A single isoleucine sits near the middle of this site, greasy and exposed, and the binder crowds around it with two helices. Around it lie other hydrophobic residues, a histidine, two asparagines and, at one edge, a lysine. The target is the sulfur reduction protein DsrE from Ignatzschineria. Every structure and every effect on binding described here is a model's computed estimate, plausible perhaps, but not measured.

Target sequence: MFKLVIHISDKNLWQNAINNAHNTIKALHGSFDIRVIANGNAVQGYLDPEIRQKITDISHPNLQFIACNNSLVGQNITKEALNPADAKVTNIHIVPVAIIAIVEAQHEGFGYIKP

Starting binder sequence: SEEDIERLRRIKRRLEEYRERYREAGYKANPDDEAFLREMYEEIRELAEKNLEDPDPRRFVLAGLEIAMDDLSDKYETASALIILTEKILEELS

The isoleucine is the target's Ile99. In the starting binder, Ile67 and Ala68 on helix 3 and Glu77 and Ala81 on helix 4 all pack against it. Glu77 also hydrogen-bonds to the target's Asn39 and to the backbone of Ala98 and Ile99. At the edge, the binder's Asp70 forms a salt bridge with the target's Lys114. This binder is the first working design.

### Mutant 1: Asp74Gln/Ser80Leu

Asp74, in the loop before helix 4, packs on the target's Gly40 and Ser71 and hydrogen-bonds to Ser71. Ser80, on helix 4, hydrogen-bonds to Asn70. Under Asp74Gln/Ser80Leu, the interface with the target is predicted to become much weaker. The working design stays as it is. The model gives no trustworthy placement for either new side chain; one likely factor is that leucine cannot replace serine's hydrogen bond.

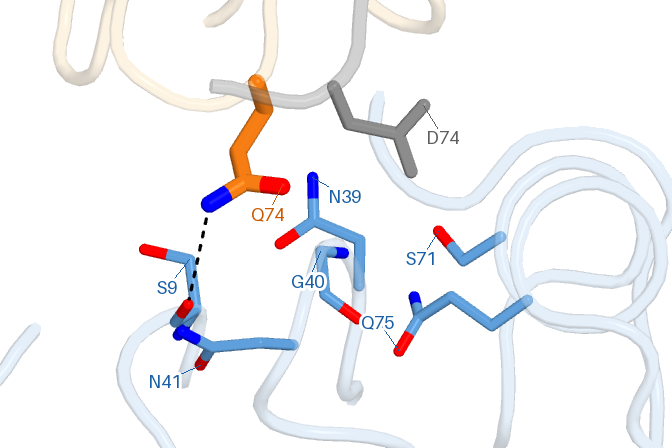
Asp74Gln near the target's Ser9, Gly40 and Ser71, with the old side chain in gray, the new one in orange and target residues in blue. Throughout, dashed lines are the polar contacts of just the one model drawn; some don't hold up in repeat predictions, and the text doesn't count them.

### Mutant 2: Ala81Val/Ile84Lys

Both residues are on helix 4. Ala81 packs on the target's Ile99, and Ile84 on Val97 and Ile100. A change is made to the binder: Ala81Val/Ile84Lys. The predicted outcome for binding is a steep decline, so the working design is kept. The new contacts cannot be read with confidence. Lysine's charge probably suits the greasy surface of Val97 and Ile100 poorly.

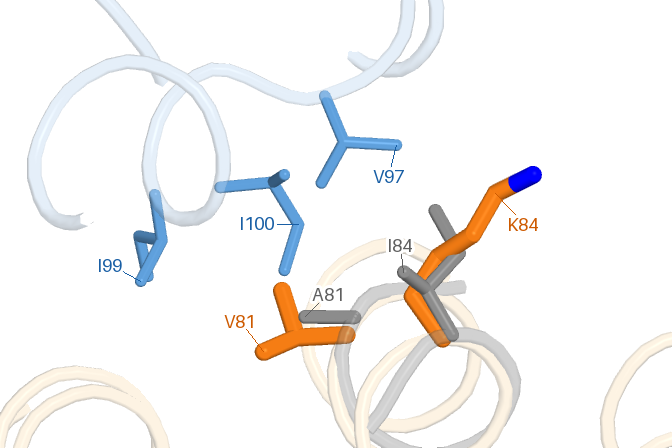
Ala81Val and Ile84Lys beside the target's Val97, Ile99 and Ile100.

### Mutant 3: Asp71Met/Ser80Lys

Asp71, on helix 3, hydrogen-bonds to the target's Ser9, while Ser80 again starts from its hydrogen bond to Asn70. Applied to the working design, Asp71Met/Ser80Lys strongly disfavors binding, by the model's estimate. Nothing is carried forward. Neither new residue settles into a reliable position. Methionine gives up the acid's charge and hydrogen bonding, which may matter this close to Lys114.

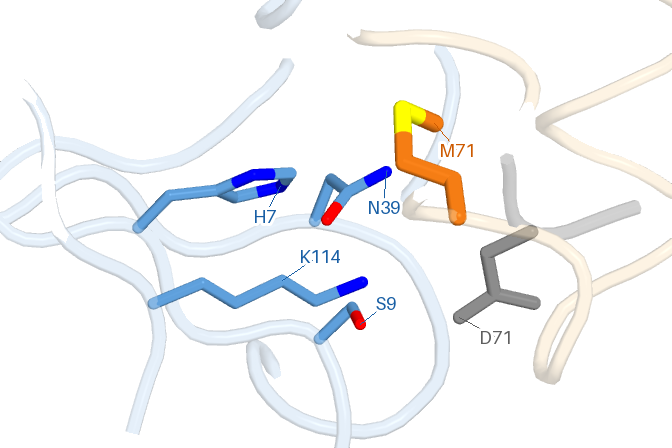
Asp71Met near the target's His7, Ser9, Asn39 and Lys114.

### Mutant 4: Arg19Phe/Ala68Glu

Arg19, on helix 1, only grazes the target's Asn70. Ala68, on helix 3, packs on Ile99. Should Arg19Phe/Ala68Glu be made, recognition of the target is expected to deteriorate badly. The working design is unchanged. The model cannot place the new side chains securely, but a charged glutamate against Ile99 is a plausible problem.

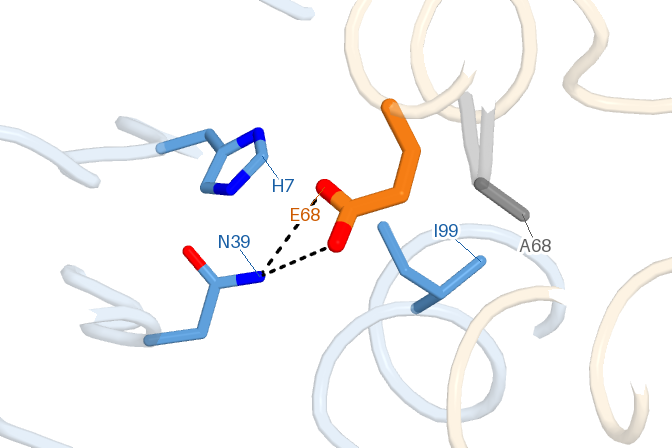
Ala68Glu near the target's His7, Asn39 and Ile99.

### Mutant 5: Ile67Val/Ala81Ile

These two swaps face the same target residue from different helices: Ile67 and Ala81 both pack on Ile99. One side chain shrinks and the other grows. Grafting Ile67Val/Ala81Ile onto the working design greatly loosens its predicted grip on the target, and the earlier design remains in use. No dependable contacts emerge. The packing around Ile99 may be sensitive to such changes in size.

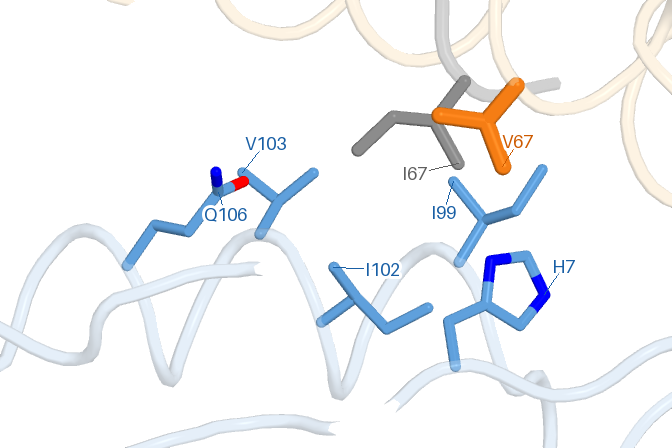
Ile67Val among the target's Ile99, Ile102 and Val103.

### Mutant 6: Tyr27Phe/Glu49Arg

Tyr27, in a loop, packs on the target's Val73 and Gly74. Glu49, on helix 2, has no lasting contact with the target. Under Tyr27Phe/Glu49Arg, the interface with the target is predicted to become much weaker. Neither swap is kept. The new arrangement is too uncertain to interpret, and the old contacts do not explain so large a loss.

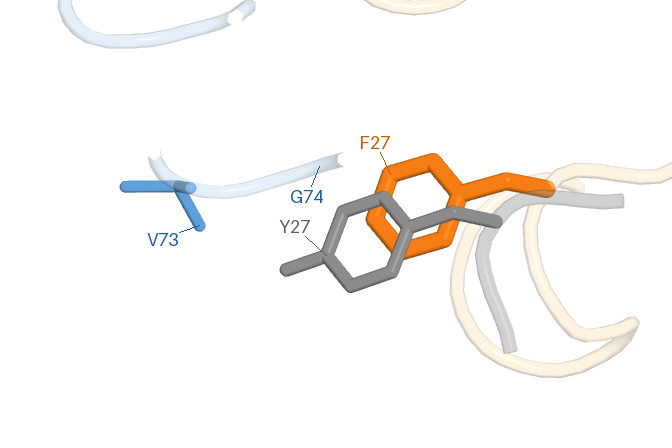
Tyr27Phe beside the target's Val73 and Gly74.

### Mutant 7: Asp56Ala/Tyr76Arg

Asp56, on helix 3, packs on and hydrogen-bonds to the target's His107. Tyr76, at the start of helix 4, packs on Asn70. A change is made to the binder: Asp56Ala/Tyr76Arg. The predicted outcome for binding is a severe decline, and the working design stands. Neither replacement has a well-defined position. Alanine's side chain cannot hydrogen-bond to His107, and that may be part of the cost.

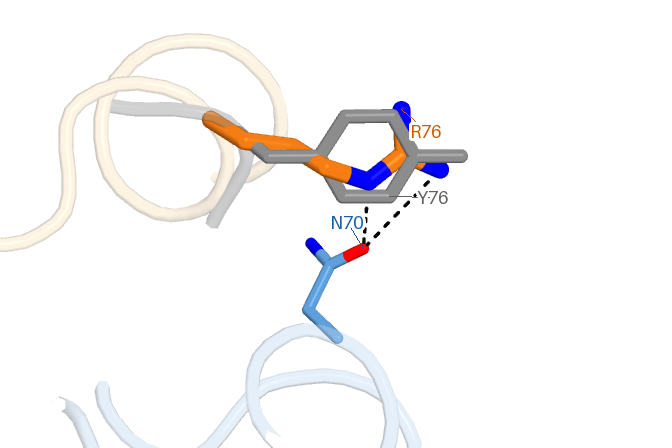
Tyr76Arg beside the target's Asn70.

### Mutant 8: Arg59Leu/Leu85Phe

Arg59, on helix 3, has only a marginal contact with the target's His107. Leu85, on helix 4, packs on Ile100. Applied to the working design, Arg59Leu/Leu85Phe is expected to disfavor binding strongly. Both swaps are dropped. The predicted placement is unreliable. Phenylalanine is just as greasy as leucine, so its larger size is the likelier difficulty at Ile100.

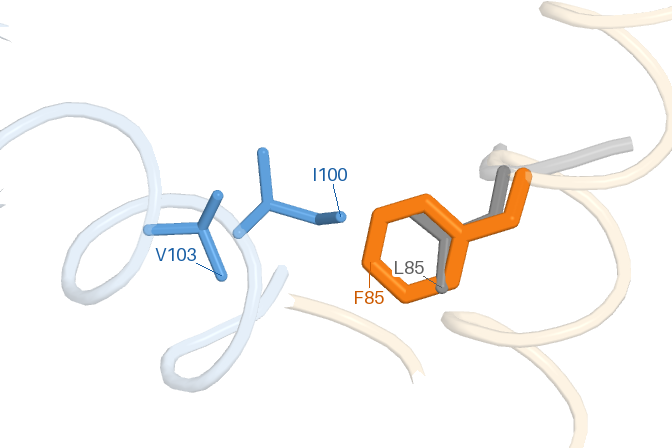
Leu85Phe near the target's Ile100 and Val103.

### Mutant 9: Ile67Met/Ala68Lys

Here two neighbors on helix 3 change together, and both pack on the target's Ile99. Should Ile67Met/Ala68Lys be made, recognition of the target is predicted to deteriorate sharply. The working design does not move. No new contacts can be trusted. As with glutamate at 68, a charged side chain probably fits poorly against Ile99.

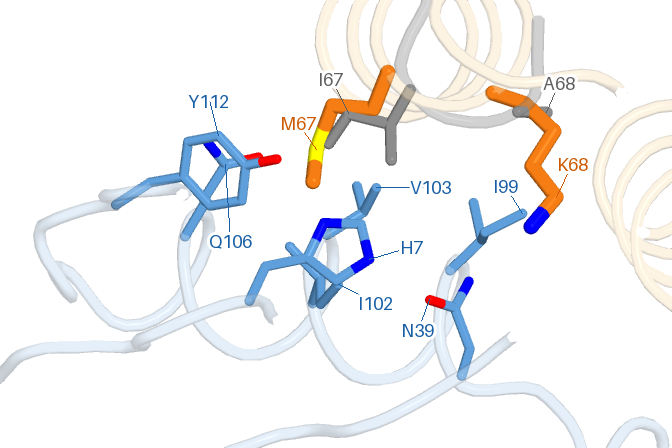
Ile67Met and Ala68Lys, laid onto the earlier design's pose, near the target's Ile99, Ile102 and Val103.

### Mutant 10: Ala63Phe/Tyr76Lys

Ala63, on helix 3, lies at the fringe of the target's Val103 and Gln106. Tyr76 packs on Asn70. Grafting Ala63Phe/Tyr76Lys onto the working design severely loosens its predicted grip on the target. The design is left alone. The model finds no secure arrangement. Lysine, like arginine before it, lacks the aromatic ring that tyrosine lays against Asn70, which may contribute.

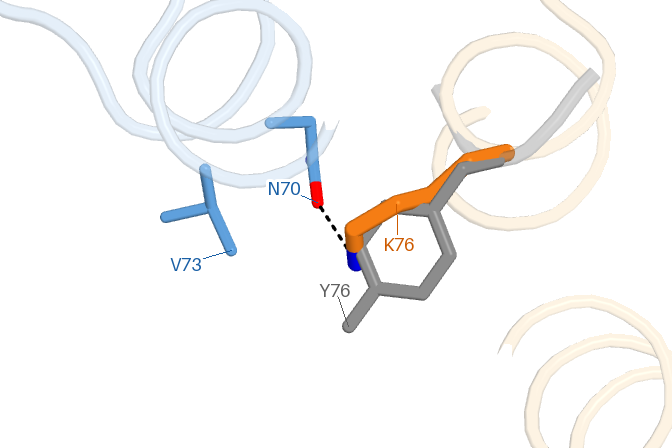
Tyr76Lys near the target's Asn70 and Val73.

### Mutant 11: Tyr22Phe/Tyr27Phe

Tyr27Phe returns with a different partner. Tyr27 packs on the target's Val73 and Gly74; Tyr22, on helix 1, has no steady target contact. Under Tyr22Phe/Tyr27Phe, the interface with the target is predicted to become stronger. Both swaps enter the working design. Phe27 keeps the contacts with Val73 and Gly74, and Phe22 still makes none. The hydroxyl at 27 is apparently dispensable beside greasy Val73, but the contacts do not show where the gain comes from.

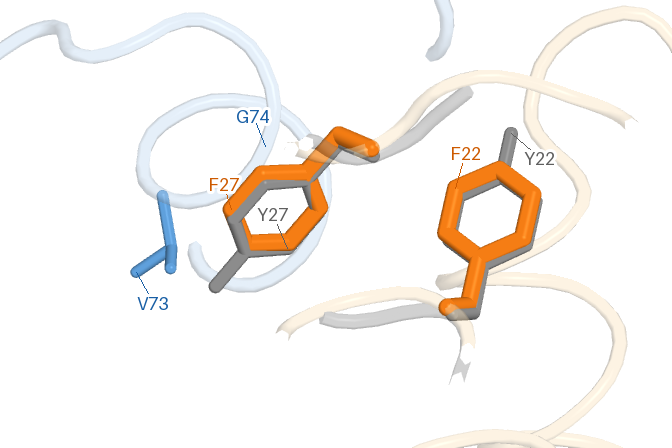
Tyr27Phe and Tyr22Phe, with the target's Val73 and Gly74.

### Mutant 12: Arg19Leu/Asp56Ser

In the new working design, Arg19 hydrogen-bonds to the target's Asn70, and Asp56 hydrogen-bonds to His107 through its backbone. A change is made to the binder: Arg19Leu/Asp56Ser. The predicted outcome for binding is a steep decline, so neither swap is carried forward. Leu19 has no steady contact, and Ser56 merely grazes His107. Asp74 also loses its packing on Ser71, and Glu77 its packing on Asn70. Leucine's inability to hydrogen-bond to Asn70 is a likely contributor.

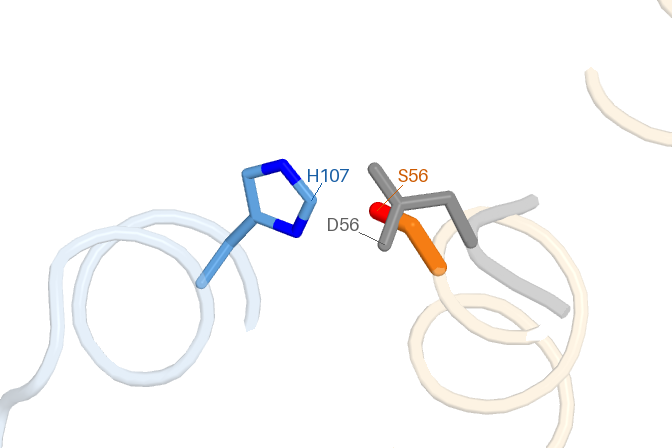
Asp56Ser beside the target's His107.

### Mutant 13: Ala68Ser/Asp71Glu

Ala68 packs on the target's Ile99, and Asp71 hydrogen-bonds to Ser9. Each swap is modest: one adds a hydroxyl, the other lengthens an acid. Applied to the working design, Ala68Ser/Asp71Glu is predicted to disfavor binding strongly. The working design holds. The new contacts are not resolved. Serine's polarity against Ile99 may be unwelcome, though the pair cannot prove it.

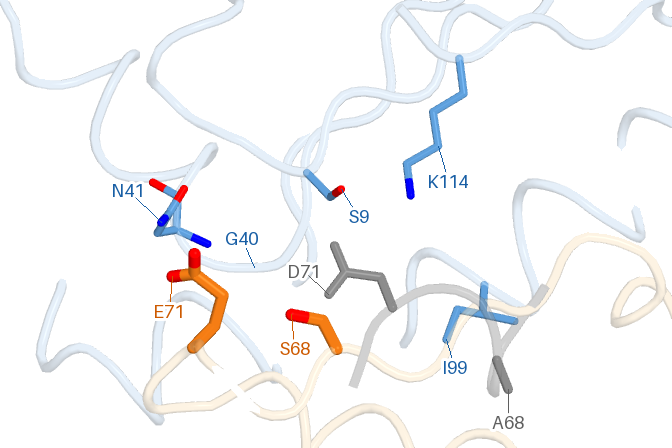
Asp71Glu and Ala68Ser, laid onto the earlier design's pose, near the target's Ser9, Ile99 and Lys114.

### Mutant 14: Ile67Leu/Ile84Thr

Ile67 packs on the target's Ile99, and Ile84 on Val97 and Ile100. Should Ile67Leu/Ile84Thr be made, recognition of the target is expected to deteriorate greatly. Both swaps are set aside. Leu67 keeps Ile99 and adds Ile102, but Thr84 keeps only Ile100. Arg19's hydrogen bond to Asn70, Ala68's packing on Ile99 and Asp74's packing on Ser71 also disappear. Threonine, smaller and more polar, probably covers this greasy patch less well.

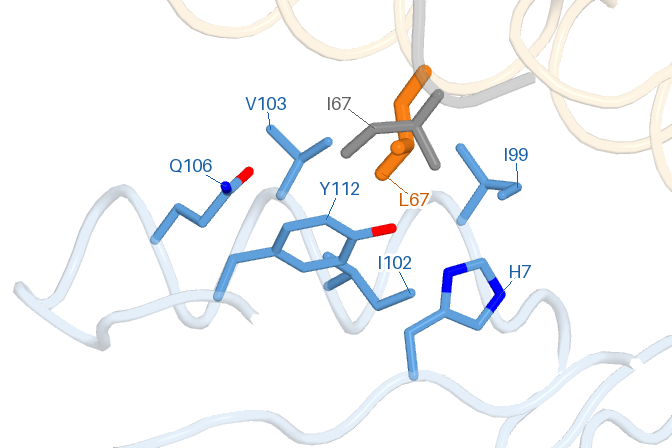
Ile67Leu among the target's Ile99, Ile102 and Val103.

### Mutant 15: Ile67Leu/Asp74Gln

Two swaps seen before now come together. Ile67 packs on the target's Ile99; Asp74 packs on Gly40 and Ser71 and hydrogen-bonds to Ser71. Grafting Ile67Leu/Asp74Gln onto the working design improves its predicted grip on the target, and both are kept. Leu67 touches Ile99 and Ile102, and Ala81 gains Ile100. Gln74 keeps only Gly40, while Asp71 loses its hydrogen bond to Ser9 and Glu77 its packing on Asn70. The extra greasy contact may outweigh these losses.

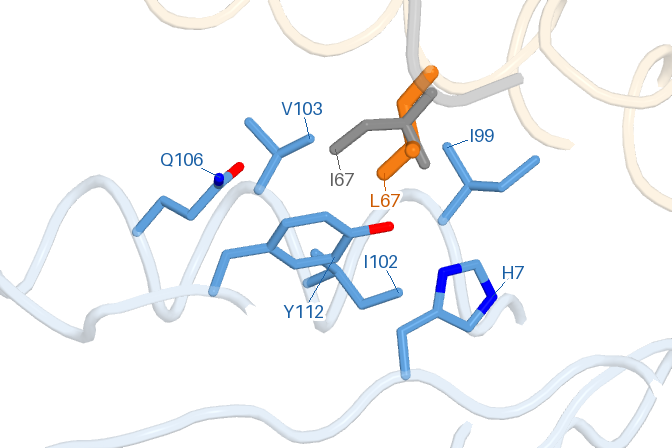
Ile67Leu near the target's Ile99, Ile102 and Val103.

### Mutant 16: Phe60Leu/Gln74Glu

Phe60, on helix 3, packs on the target's Val103, Glu104 and His107. Gln74 packs on Gly40. Under Phe60Leu/Gln74Glu, the interface with the target is predicted to become much weaker, and the working design is retained. Neither new side chain can be placed reliably. Leucine lacks the aromatic surface that phenylalanine offers His107, a possible reason for the loss.

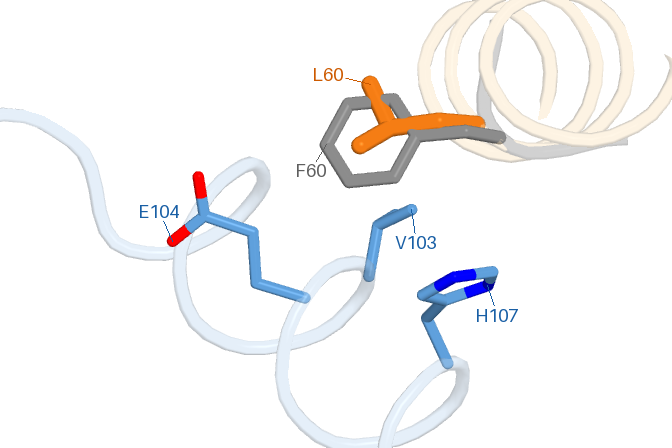
Phe60Leu beside the target's Val103, Glu104 and His107.

### Mutant 17: Asp56Ser/Asp71Glu

Asp56 hydrogen-bonds to the target's His107, while Asp71 now scarcely reaches Ser9. A change is made to the binder: Asp56Ser/Asp71Glu. The predicted outcome for binding is an improvement, and both swaps join the working design. Ser56 keeps the hydrogen bond to His107. Glu71 packs on His7 and Ile99, hydrogen-bonds to Ser9 and Asn39, and forms a salt bridge with Lys114. Glutamate keeps the negative charge on a longer side chain, which probably helps it reach these partners.

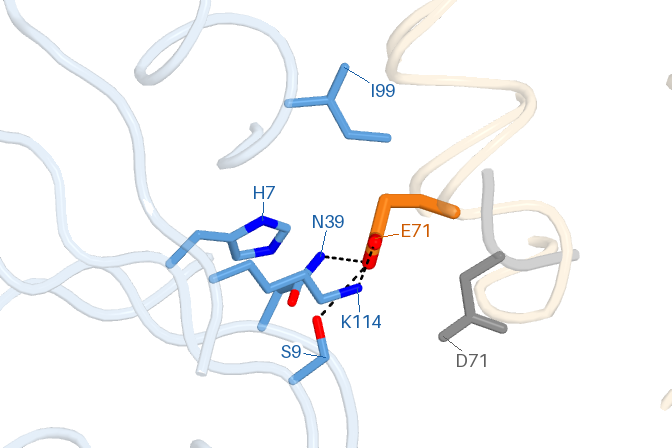
Asp71Glu among the target's His7, Ser9, Asn39, Ile99 and Lys114.

### Mutant 18: Arg19Lys/Leu67Trp

Arg19 now only brushes the target's Asn70, and Leu67 packs on Ile99, Ile102 and Val103. Applied to the working design, Arg19Lys/Leu67Trp is predicted to disfavor binding strongly. It is not adopted. Lys19 still only brushes Asn70. Trp67 gains Gln106 and Tyr112 but loses Ile99, and Glu71 loses His7 and its hydrogen bond to Ser9. Tryptophan's bulk is the likely culprit.

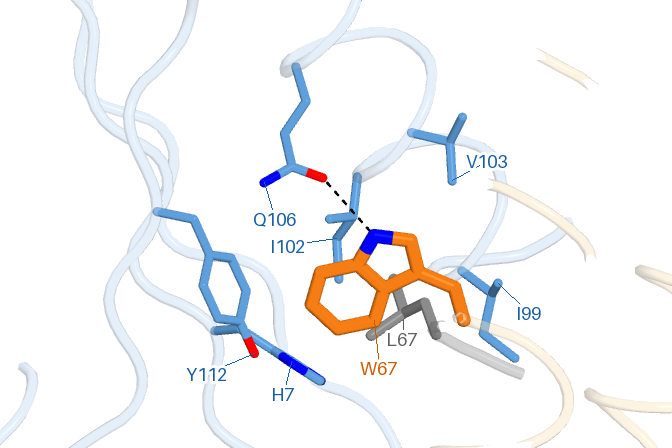
Leu67Trp near the target's Ile99, Ile102, Val103, Gln106 and Tyr112.

### The best design and what the target wants

The best design is mutant 17, predicted to bind far better than the starting binder. It carries Tyr22Phe, Tyr27Phe, Asp56Ser, Ile67Leu, Asp71Glu and Asp74Gln.

Final binder sequence: SEEDIERLRRIKRRLEEYRERFREAGFKANPDDEAFLREMYEEIRELAEKNLEDPSPRRFVLAGLELAMDELSQKYETASALIILTEKILEELS

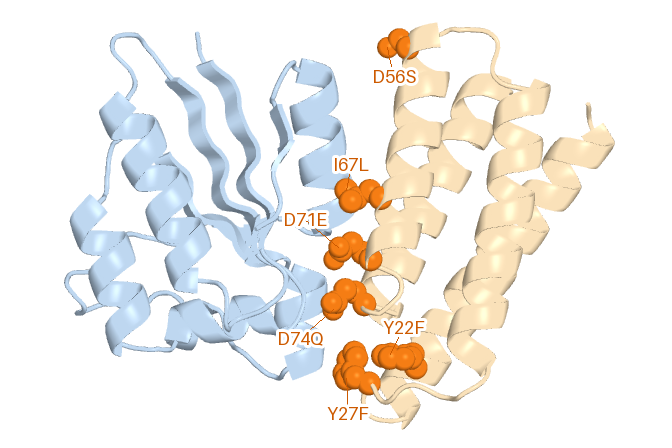
The whole final complex, with the target in pale blue, the binder in pale orange and the side chains that differ from the start as orange spheres.

The predictions favor a greasy core around Ile99 and Ile100, ringed by well-placed polar groups. Leucine suits position 67; valine, methionine and tryptophan all appear in losing pairs. Position 68 seems to want a small, nonpolar alanine, since glutamate, lysine and serine each coincide with a large loss. Alanine at 81, isoleucine at 84 and leucine at 85 also look worth keeping.

At the rim, glutamate at 71 answers Lys114, Ser9 and Asn39. Serine at 56 can serve His107, and serine at 80 Asn70. Aromatic residues fit at 27, 60 and 76. Glu77, never varied, holds Asn39 and the backbone of Ala98 and Ile99, so it is sensible to preserve.

What to avoid is charge against the isoleucines, and excess bulk where the packing is already close. Because every mutant pairs two swaps, these lessons remain tentative. Tyr27Phe, Asp56Ser, Ile67Leu, Asp71Glu and Asp74Gln each appear in both a losing and a winning pair, so a poor result for a pair does not condemn both of its members.